A minibinder for a Bacillota ANTAR domain-containing protein

A lysine on an exposed loop is the most distinctive residue of the site studied here, offering a positive charge, a long aliphatic stem and backbone groups available for hydrogen bonding. It belongs to an ANTAR domain-containing protein from Bacillota, of which the sequence below may be a single domain. The binder is a helical miniprotein of 66 residues.

Target: METALIVSSTDAGIKALFGLLKDLHLSDVQFAMNSGEARRRLAGQSYDLAVINTPLRDEFGNDLACRIAETTLAGVVLLVKAEHAAQIDAKVQPSGVFVLEKPVSRSMFQYTVRMMDAMEHRLRLLKRENKRLQGKIEEIRLVDRAKLVLMECLKMSEESAHYYIEHQAMNMRCTKTEIAQSVIRTYKN

Starting binder: SDEEFFDLLVLAFDVEDEDLPALLAIFADVMAEAEEEGGVSQAEIVRRARERYEEYKRNGGKLPPN

Structure prediction before any mutation:
């Protein structure tokens, strides 16, 4: 976690939030005083963390928080008065926004951000592995189709079709997907 | 620290920049009172500070006497 966007309607609020972030040793912290400015900042770069102190002047801030959480990879913390917190949490939790009640303790804020950072890292590892496994499933499906084409068109046994695809991939230094696609294109047409 | 606690009050009370000096004065008074009493909880400090800040806002930005 290296970059953050602080959104608060006053310089005092920005300074207070910046103070809460100091122990995180972020390399780049940007500020916005309203939702319009925040959106301009977001168009200019990506952020790892967004902290929104409600209310903002041009909107409350929950819609901005949801937008950031839904359209970016940033972790989103929304600071809300206790009297609104339960209602706002119900609205924004499906988007993955973390609501903290004001007054916020320093330890609670830091713990929340550290947990968000650890969970995001773990989620990225899982997403990478899921994408890899999905790619393998798609390869298996395509290779199986290519085997059926070889068996039907060239009268190969399943074992021979399997061996052919694996050895062609090795010999040509191609993926099995590439060999399978070539087989389908050659004999299906 | 007292500075960190003050910053949390700034966030909690939605303080405008023009009202920051008033909140600082209120905070200083409440902290001095708490010390004279031998210490009070942070929740009580927040309650006292909020009450005085809200009265300040109702008085058109004027701190009440005492």
């Amino acid at each position: 976690m290296e970059t953050a966007l602080i959104v608060s309607s006053t310089d005092a609020g920005i300074k207070a939030l910046f103070g809460l972030l100091k122990d995180l040793h972020l390399s780049d912290v940007q500020f916005a005083m309203n939702s319009g400015e925040a959106r301009r900042r977001l168009a200019g770069q990506s952020y790892d963390l967004a902290v929104i102190n409600t209310p903002l002047r041009d909107e409350f801030g929950n819609d901005l928080a949801c937008r950031i959480a839904e359209t970016t990879l940033a972790g989103v913390v929304l600071l809300v008065k206790a009297e609104h917190a339960a209602q706002i949490d119900a609205k924004v939790q499906p988007s993955g926004v973390f609501v903290l009640e004001k007054p916020v303790s320093r330890s609670m804020f830091q713990y929340t951000v550290r947990m968000m950072d650890a969970m995001e890292h773990r989620l990225r590892l899982l997403k990478r592995e899921n994408k890899r496994l999905q790619g393998k499933i798609e390869e298996i499906r395509l290779v199986d189709r290519a085997k059926l084409v070889l068996m039907e068109c060239l009268k190969m046994s399943e074992e021979s079709a399997h061996y052919y695809i694996e050895h062609q991939a090795m010999n040509m230094r191609c993926t099995k997907t590439e060999i399978a696609q070539s087989v389908i294109r050659t004999y299906k047409n | 620290s007292d500075e960190e606690f003050f910053d949390l009050l700034v966030l909690a009370f939605d303080v405008e920049d023009e009202d920051l000096p008033a909140l600082l004065a209120i905070f200083a008074d409440v902290m001095a009172e708490a010390e004279e009493e031998g210490g009070v909880s942070q929740a009580e400090i927040v309650r006292r500070a909020r009450e005085r800040y809200e009265e300040y806002k109702r008085n058109g930005g004027k701190l009440p006497p005492n």

All structures and effects on binding described here come from computation, and none has been measured.

At the start, the binder's first helix lies against a target helix bearing Ala12, Gly13, Ala16, Leu17 and Leu20, and against the stretch running from the loop lysine, Lys102, to Arg106. The binder's next loop and the beginning of its second helix approach target Thr10, Asp11, Arg57 and Lys81. Each variant is compared with the parent, meaning the best design so far, which is initially the starting binder.

(1) With alanine in place of Leu8, in the binder's first helix, predicted binding is improved. The leucine packs against target Leu20, Val104 and Ser105, whereas the alanine only grazes Pro103 and Val104. Its neighbours, however, gain contacts: binder Val10 with target Ala16, Leu11 with Asn53, and Ala12 with Lys102. Removing bulk here seems to let the helix settle more closely along the site. This variant becomes the parent.

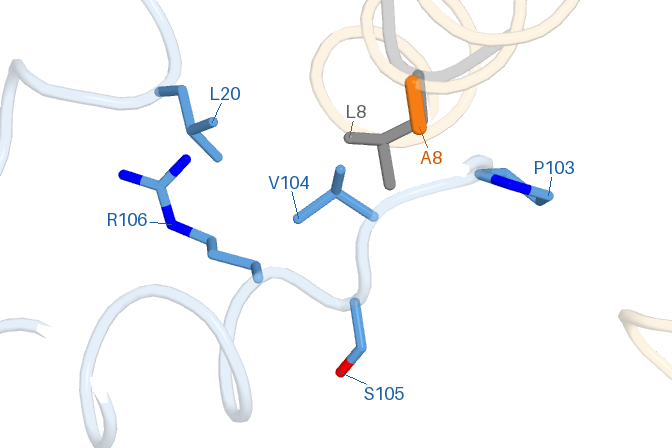
Alanine in place of binder Leu8 near target Leu20, Pro103, Val104 and Ser105, with the old side chain gray, the new one orange and target residues blue. Dashes in these pictures mark polar contacts in a single prediction; the text goes by what most predictions agree on, which may be fewer bonds.

(2) Aspartate in place of Ser41, in a binder loop, leaves predicted binding essentially unchanged. Neither residue keeps up any contact with the target, so the added charge has no evident partner to attract or repel. The parent is retained.

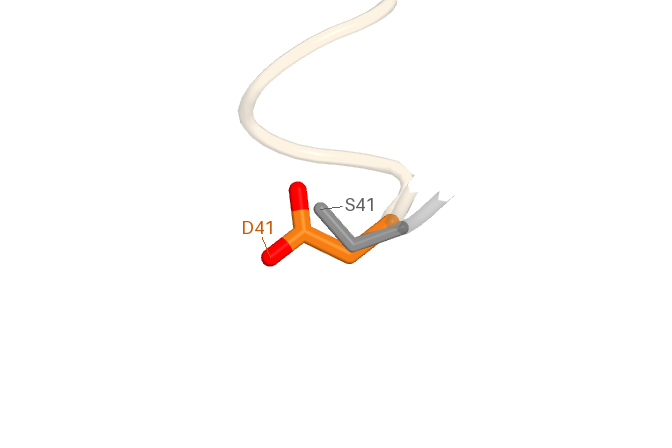
Aspartate in place of binder Ser41, with no target residue near enough to be drawn.

(3) Methionine in place of Glu16, in the loop after the binder's first helix, greatly reduces predicted binding. In the parent, the glutamate forms a salt bridge with target Arg57. Methionine is similarly long but uncharged, and the variant cannot be placed on the target with confidence. Loss of the charge pair is a plausible cause, though there are no reliable new contacts to inspect. Glu16 stays.

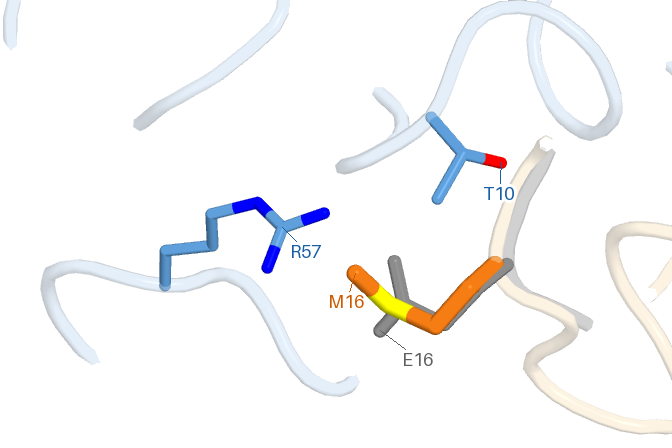
Methionine in place of binder Glu16, overlaid on the parent's pose beside target Thr10 and Arg57.

(4) When glutamine stands in place of Leu11, in the first helix, predicted binding is again sharply reduced. The leucine rests on target Gly13, Ala16, Leu17 and Asn53, while its backbone hydrogen-bonds to Lys102. No dependable arrangement of the complex emerges with glutamine. A polar amide would have to shed water to enter this largely nonpolar hollow, probably with little compensation, and the substitution is discarded.

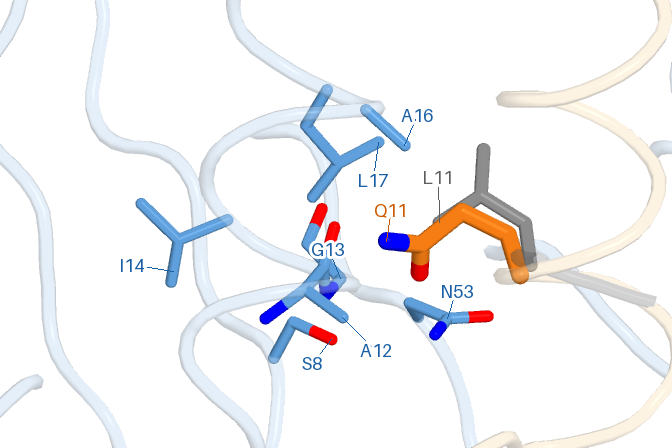
Glutamine in place of binder Leu11, overlaid on the parent's pose among target Gly13, Ala16, Leu17 and Asn53.

(5) Valine in place of the same Leu11 improves predicted binding. The shorter side chain keeps the packing on target Ala16 and Leu17 but gives up that on Gly13 and Asn53, and the backbone hydrogen bond moves from Lys102 to Asn53. Binder Asp7 now reaches target Leu20. Other shifts look less helpful: binder Asp14 loses its salt bridge with Lys81, Asp17 loses its contacts with target Asp11, and binder Arg50 comes close to the like-charged Lys81. The contacts alone do not account for the gain, but together with the glutamine result it suggests that the hollow suits a compact hydrophobic residue. Val11 is carried forward.

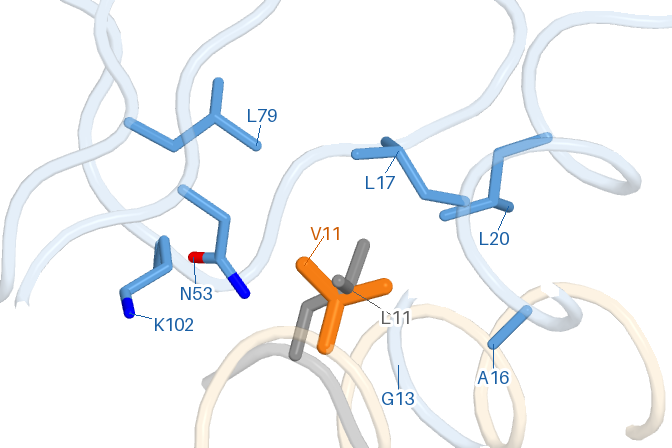
Valine in place of binder Leu11, with target Gly13, Ala16, Leu17, Asn53 and Lys102.

(6) With isoleucine in place of Asp7, also in the first helix, predicted binding is reduced. The aspartate lies against target Ala16 and Leu20, and the isoleucine keeps only Ala16. Binder Val10 and Val11 both lose their packing on Ala16, although Asp17 gains a salt bridge with target Lys15. A hydrophobic residue might seem a natural match for this surface, but the branched side chain may displace its neighbours from it. The parent keeps Asp7.

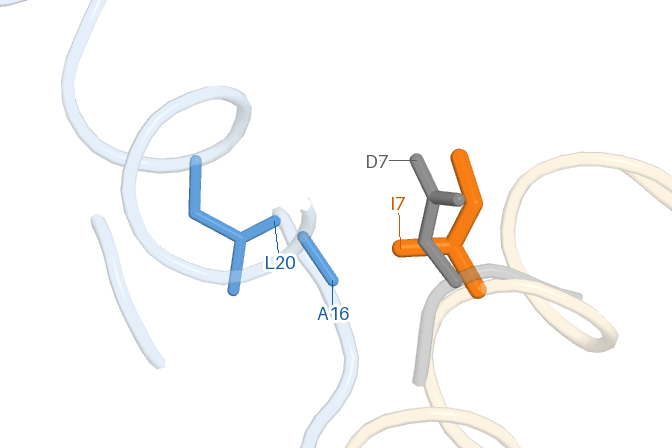
Isoleucine in place of binder Asp7, beside target Ala16 and Leu20.

(7) A large reduction in predicted binding follows from glutamate in place of the binder's Ala12, late in the first helix. The alanine packs on target Lys102 and Pro103. The glutamate still touches Lys102 but forms no salt bridge with it and loses Pro103, as does Val46 in the binder's third helix. The likely reading is that this position needs a close fit more than a complementary charge. The substitution is not kept.

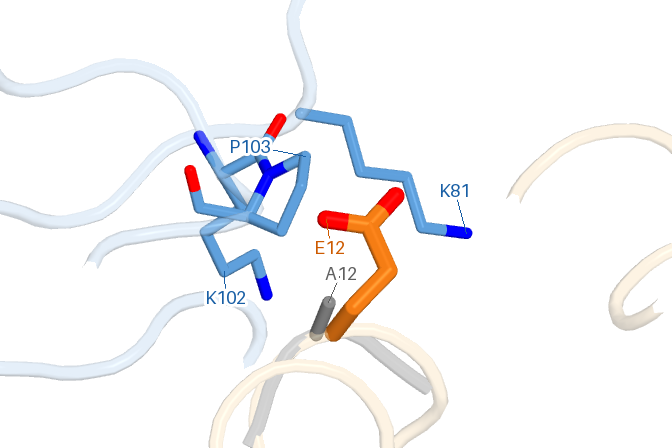
Glutamate in place of binder Ala12, with target Lys81, Lys102 and Pro103.

(8) Phenylalanine in place of binder Ala12 also leaves predicted binding greatly reduced. The alanine's packing on target Lys102 and Pro103 gives way to a complex too uncertain to describe. Since a charged and an aromatic replacement both fare badly, size is the simplest shared explanation: there appears to be little room beyond a methyl group. Alanine remains.

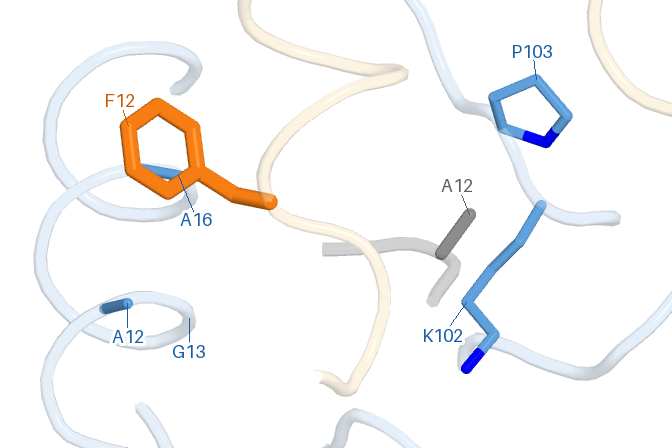
Phenylalanine in place of binder Ala12, overlaid on the parent's pose near target Lys102 and Pro103.

(9) Predicted binding is improved by asparagine in place of Asp14, in the loop after the first helix. In the present parent, the aspartate has no salt bridge and merely brushes target Ser9, Thr10, Asn53, Thr54, Pro55 and Lys102. The asparagine forms hydrogen bonds with Ser9 and Lys102. In addition, binder Val11 packs on Asn53, and the backbone of binder Ala12 bonds to Lys102. An amide can both donate and accept hydrogen bonds and is cheaper to bury than a carboxylate, which may explain its better fit in this polar recess. The variant is the new parent.

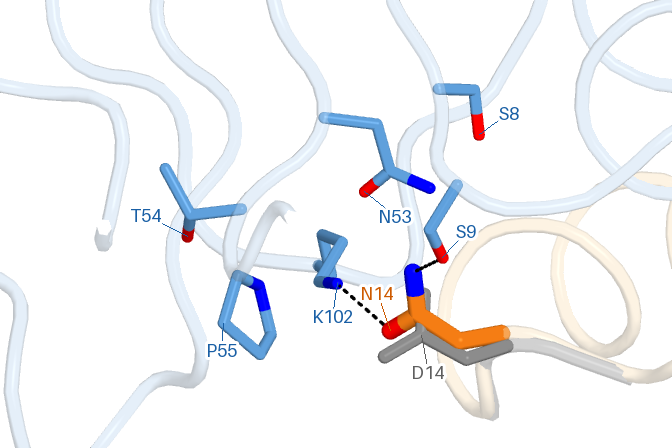
Asparagine in place of binder Asp14, among target Ser9, Asn53, Thr54, Pro55 and Lys102.

(10) Phenylalanine in place of Leu23, in the binder's second helix, reduces predicted binding severely. The leucine has no lasting contact with the target, yet the variant yields no trustworthy docked structure. Interface contacts do not explain this; the larger ring may disturb the packing of the binder's own helices. Leu23 is retained.

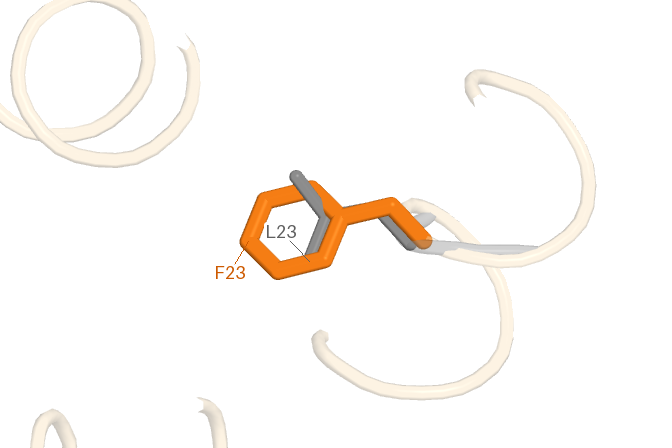
Phenylalanine in place of binder Leu23, overlaid on the parent's pose, with no target residue in drawing range.

(11) With aspartate in place of Pro21, in the same helix, predicted binding is about the same. Neither side chain engages the target, and the binder appears to tolerate the exchange. The parent stands.

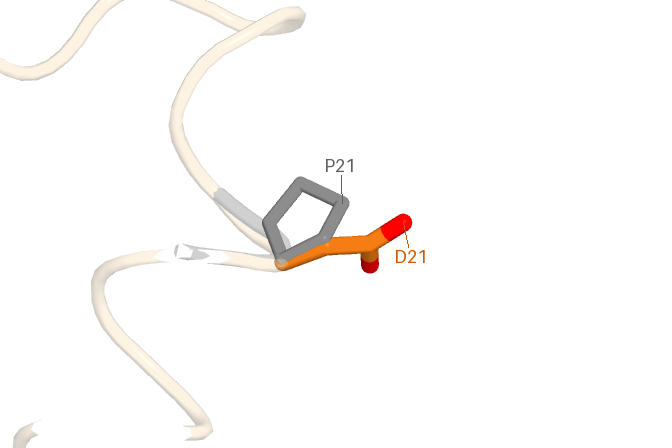
Aspartate in place of binder Pro21, with no target residue close enough to show.

(12) This variant combines glutamine in place of Glu3, leucine in place of Val11 and glycine in place of Ala22, and its predicted binding is reduced. Binder positions 3 and 22 make no regular target contact before or after. The leucine keeps the valine's contacts and adds packing on target Gly13 and a backbone hydrogen bond to Lys102, while binder Asp17 regains contact with target Asp11. However, binder Asp7 loses target Leu20, binder Ala12 loses its backbone bond to Lys102, and Asn14 loses its bond to Ser9. The result agrees with the earlier preference for valine, but glycine can also weaken a helix, so no single substitution can be blamed. None is carried forward.

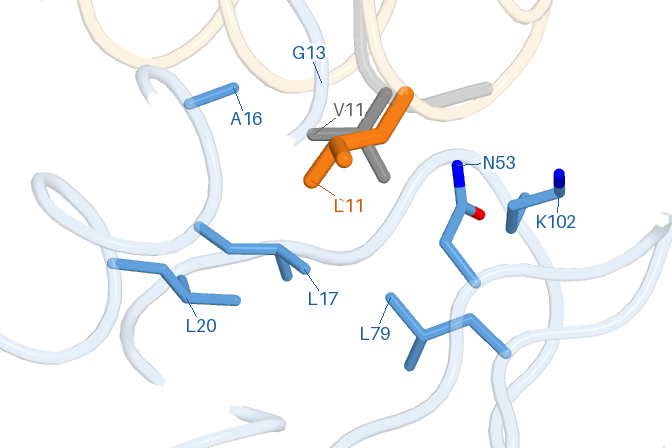
Leucine in place of binder Val11, with target Gly13, Ala16, Leu17, Asn53 and Lys102.

(13) Isoleucine in place of Val10, in the first helix, makes no appreciable difference to predicted binding. Both residues pack on the target's Ala12 and Ala16, and the additional carbon finds no new partner. The parent keeps valine.

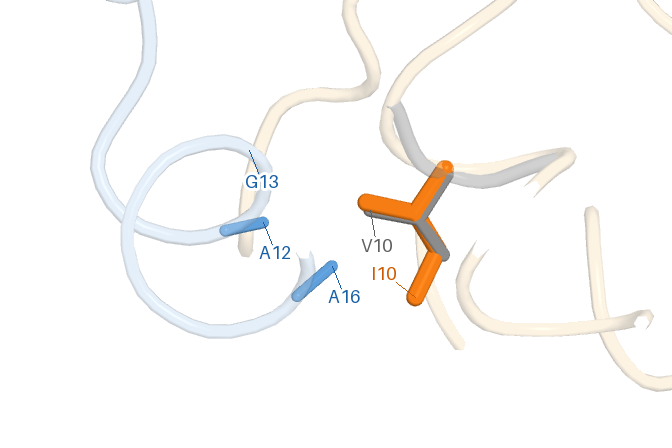
Isoleucine in place of binder Val10, over target Ala12, Gly13 and Ala16.

(14) With arginine in place of Glu4, near the start of the first helix, predicted binding is markedly reduced. The glutamate packs against target Arg106 and hydrogen-bonds to its backbone. The arginine still packs there, but it loses that bond and brings positive charges together, and binder Val11 loses its packing on Asn53. Repulsion at this end of the helix probably unsettles its fit further along. Glu4 is kept.

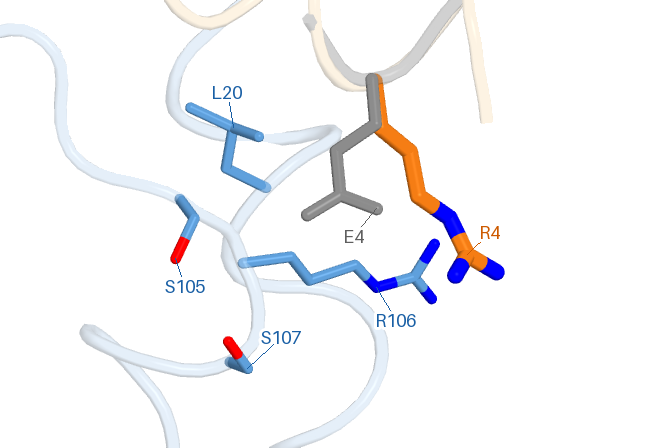
Arginine in place of binder Glu4, beside target Ser105, Arg106 and Ser107.

(15) Asparagine in place of Asp7, isoleucine in place of Val10 and arginine in place of Leu24 together improve predicted binding. Binder Asn7 keeps target Ala16 but not Leu20, Ile10 covers target Ala12 and Ala16 as valine does, and position 24, in the second helix, stays clear of the target. Binder Val11 gains a backbone hydrogen bond to Lys102 while losing Ala16, and Glu4 no longer packs on Arg106. These contacts offer no clear explanation. Ile10 alone has little effect, which points to the other substitutions or to the combination, but neither Asn7 nor Arg24 is tested separately. All three are carried forward.

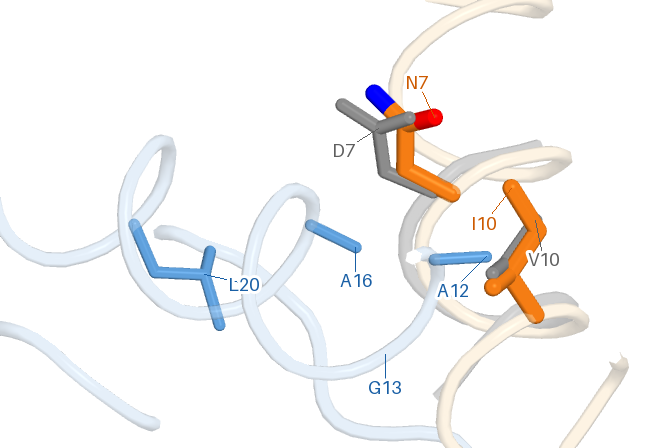
Asparagine in place of binder Asp7 and isoleucine in place of Val10, with target Ala12, Gly13, Ala16 and Leu20.

This last variant is the best overall, with a confidently modelled interface and predicted binding much improved over the start. It carries the substitutions Asn7, Ala8, Ile10, Val11, Asn14 and Arg24.

Final binder: SDEEFFNALIVAFNVEDEDLPALRAIFADVMAEAEEEGGVSQAEIVRRARERYEEYKRNGGKLPPN

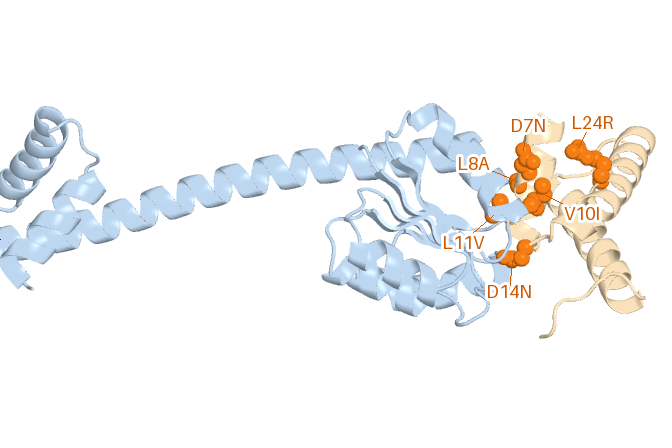
The whole final complex, with the target pale blue, the binder pale orange and the side chains that differ from the start as orange spheres.

For this target, the predictions favor a first helix that sits close to the surface on small side chains. Binder position 8 does better with alanine than leucine, and position 12 needs alanine's small size against Lys102 and Pro103. Position 11 prefers a compact hydrophobic valine against Leu17, and the backbone at positions 11 and 12 supplies hydrogen bonds to Asn53 and Lys102. Valine or isoleucine serves at position 10, over target Ala12 and Ala16, with a small polar residue at position 7.

Around this core, the predictions favor asparagine at binder position 14, bonding to Ser9 and Lys102, and glutamate at position 4, which forms a salt bridge with Arg106 in the final model. Glutamate is also worth keeping at position 16, although it ends up against target Thr10 rather than Arg57. The changes to avoid are a positive charge at 4, isoleucine at 7, a polar side chain at 11, bulk at 12, methionine at 16 and, even though it lies off the interface, phenylalanine at 23.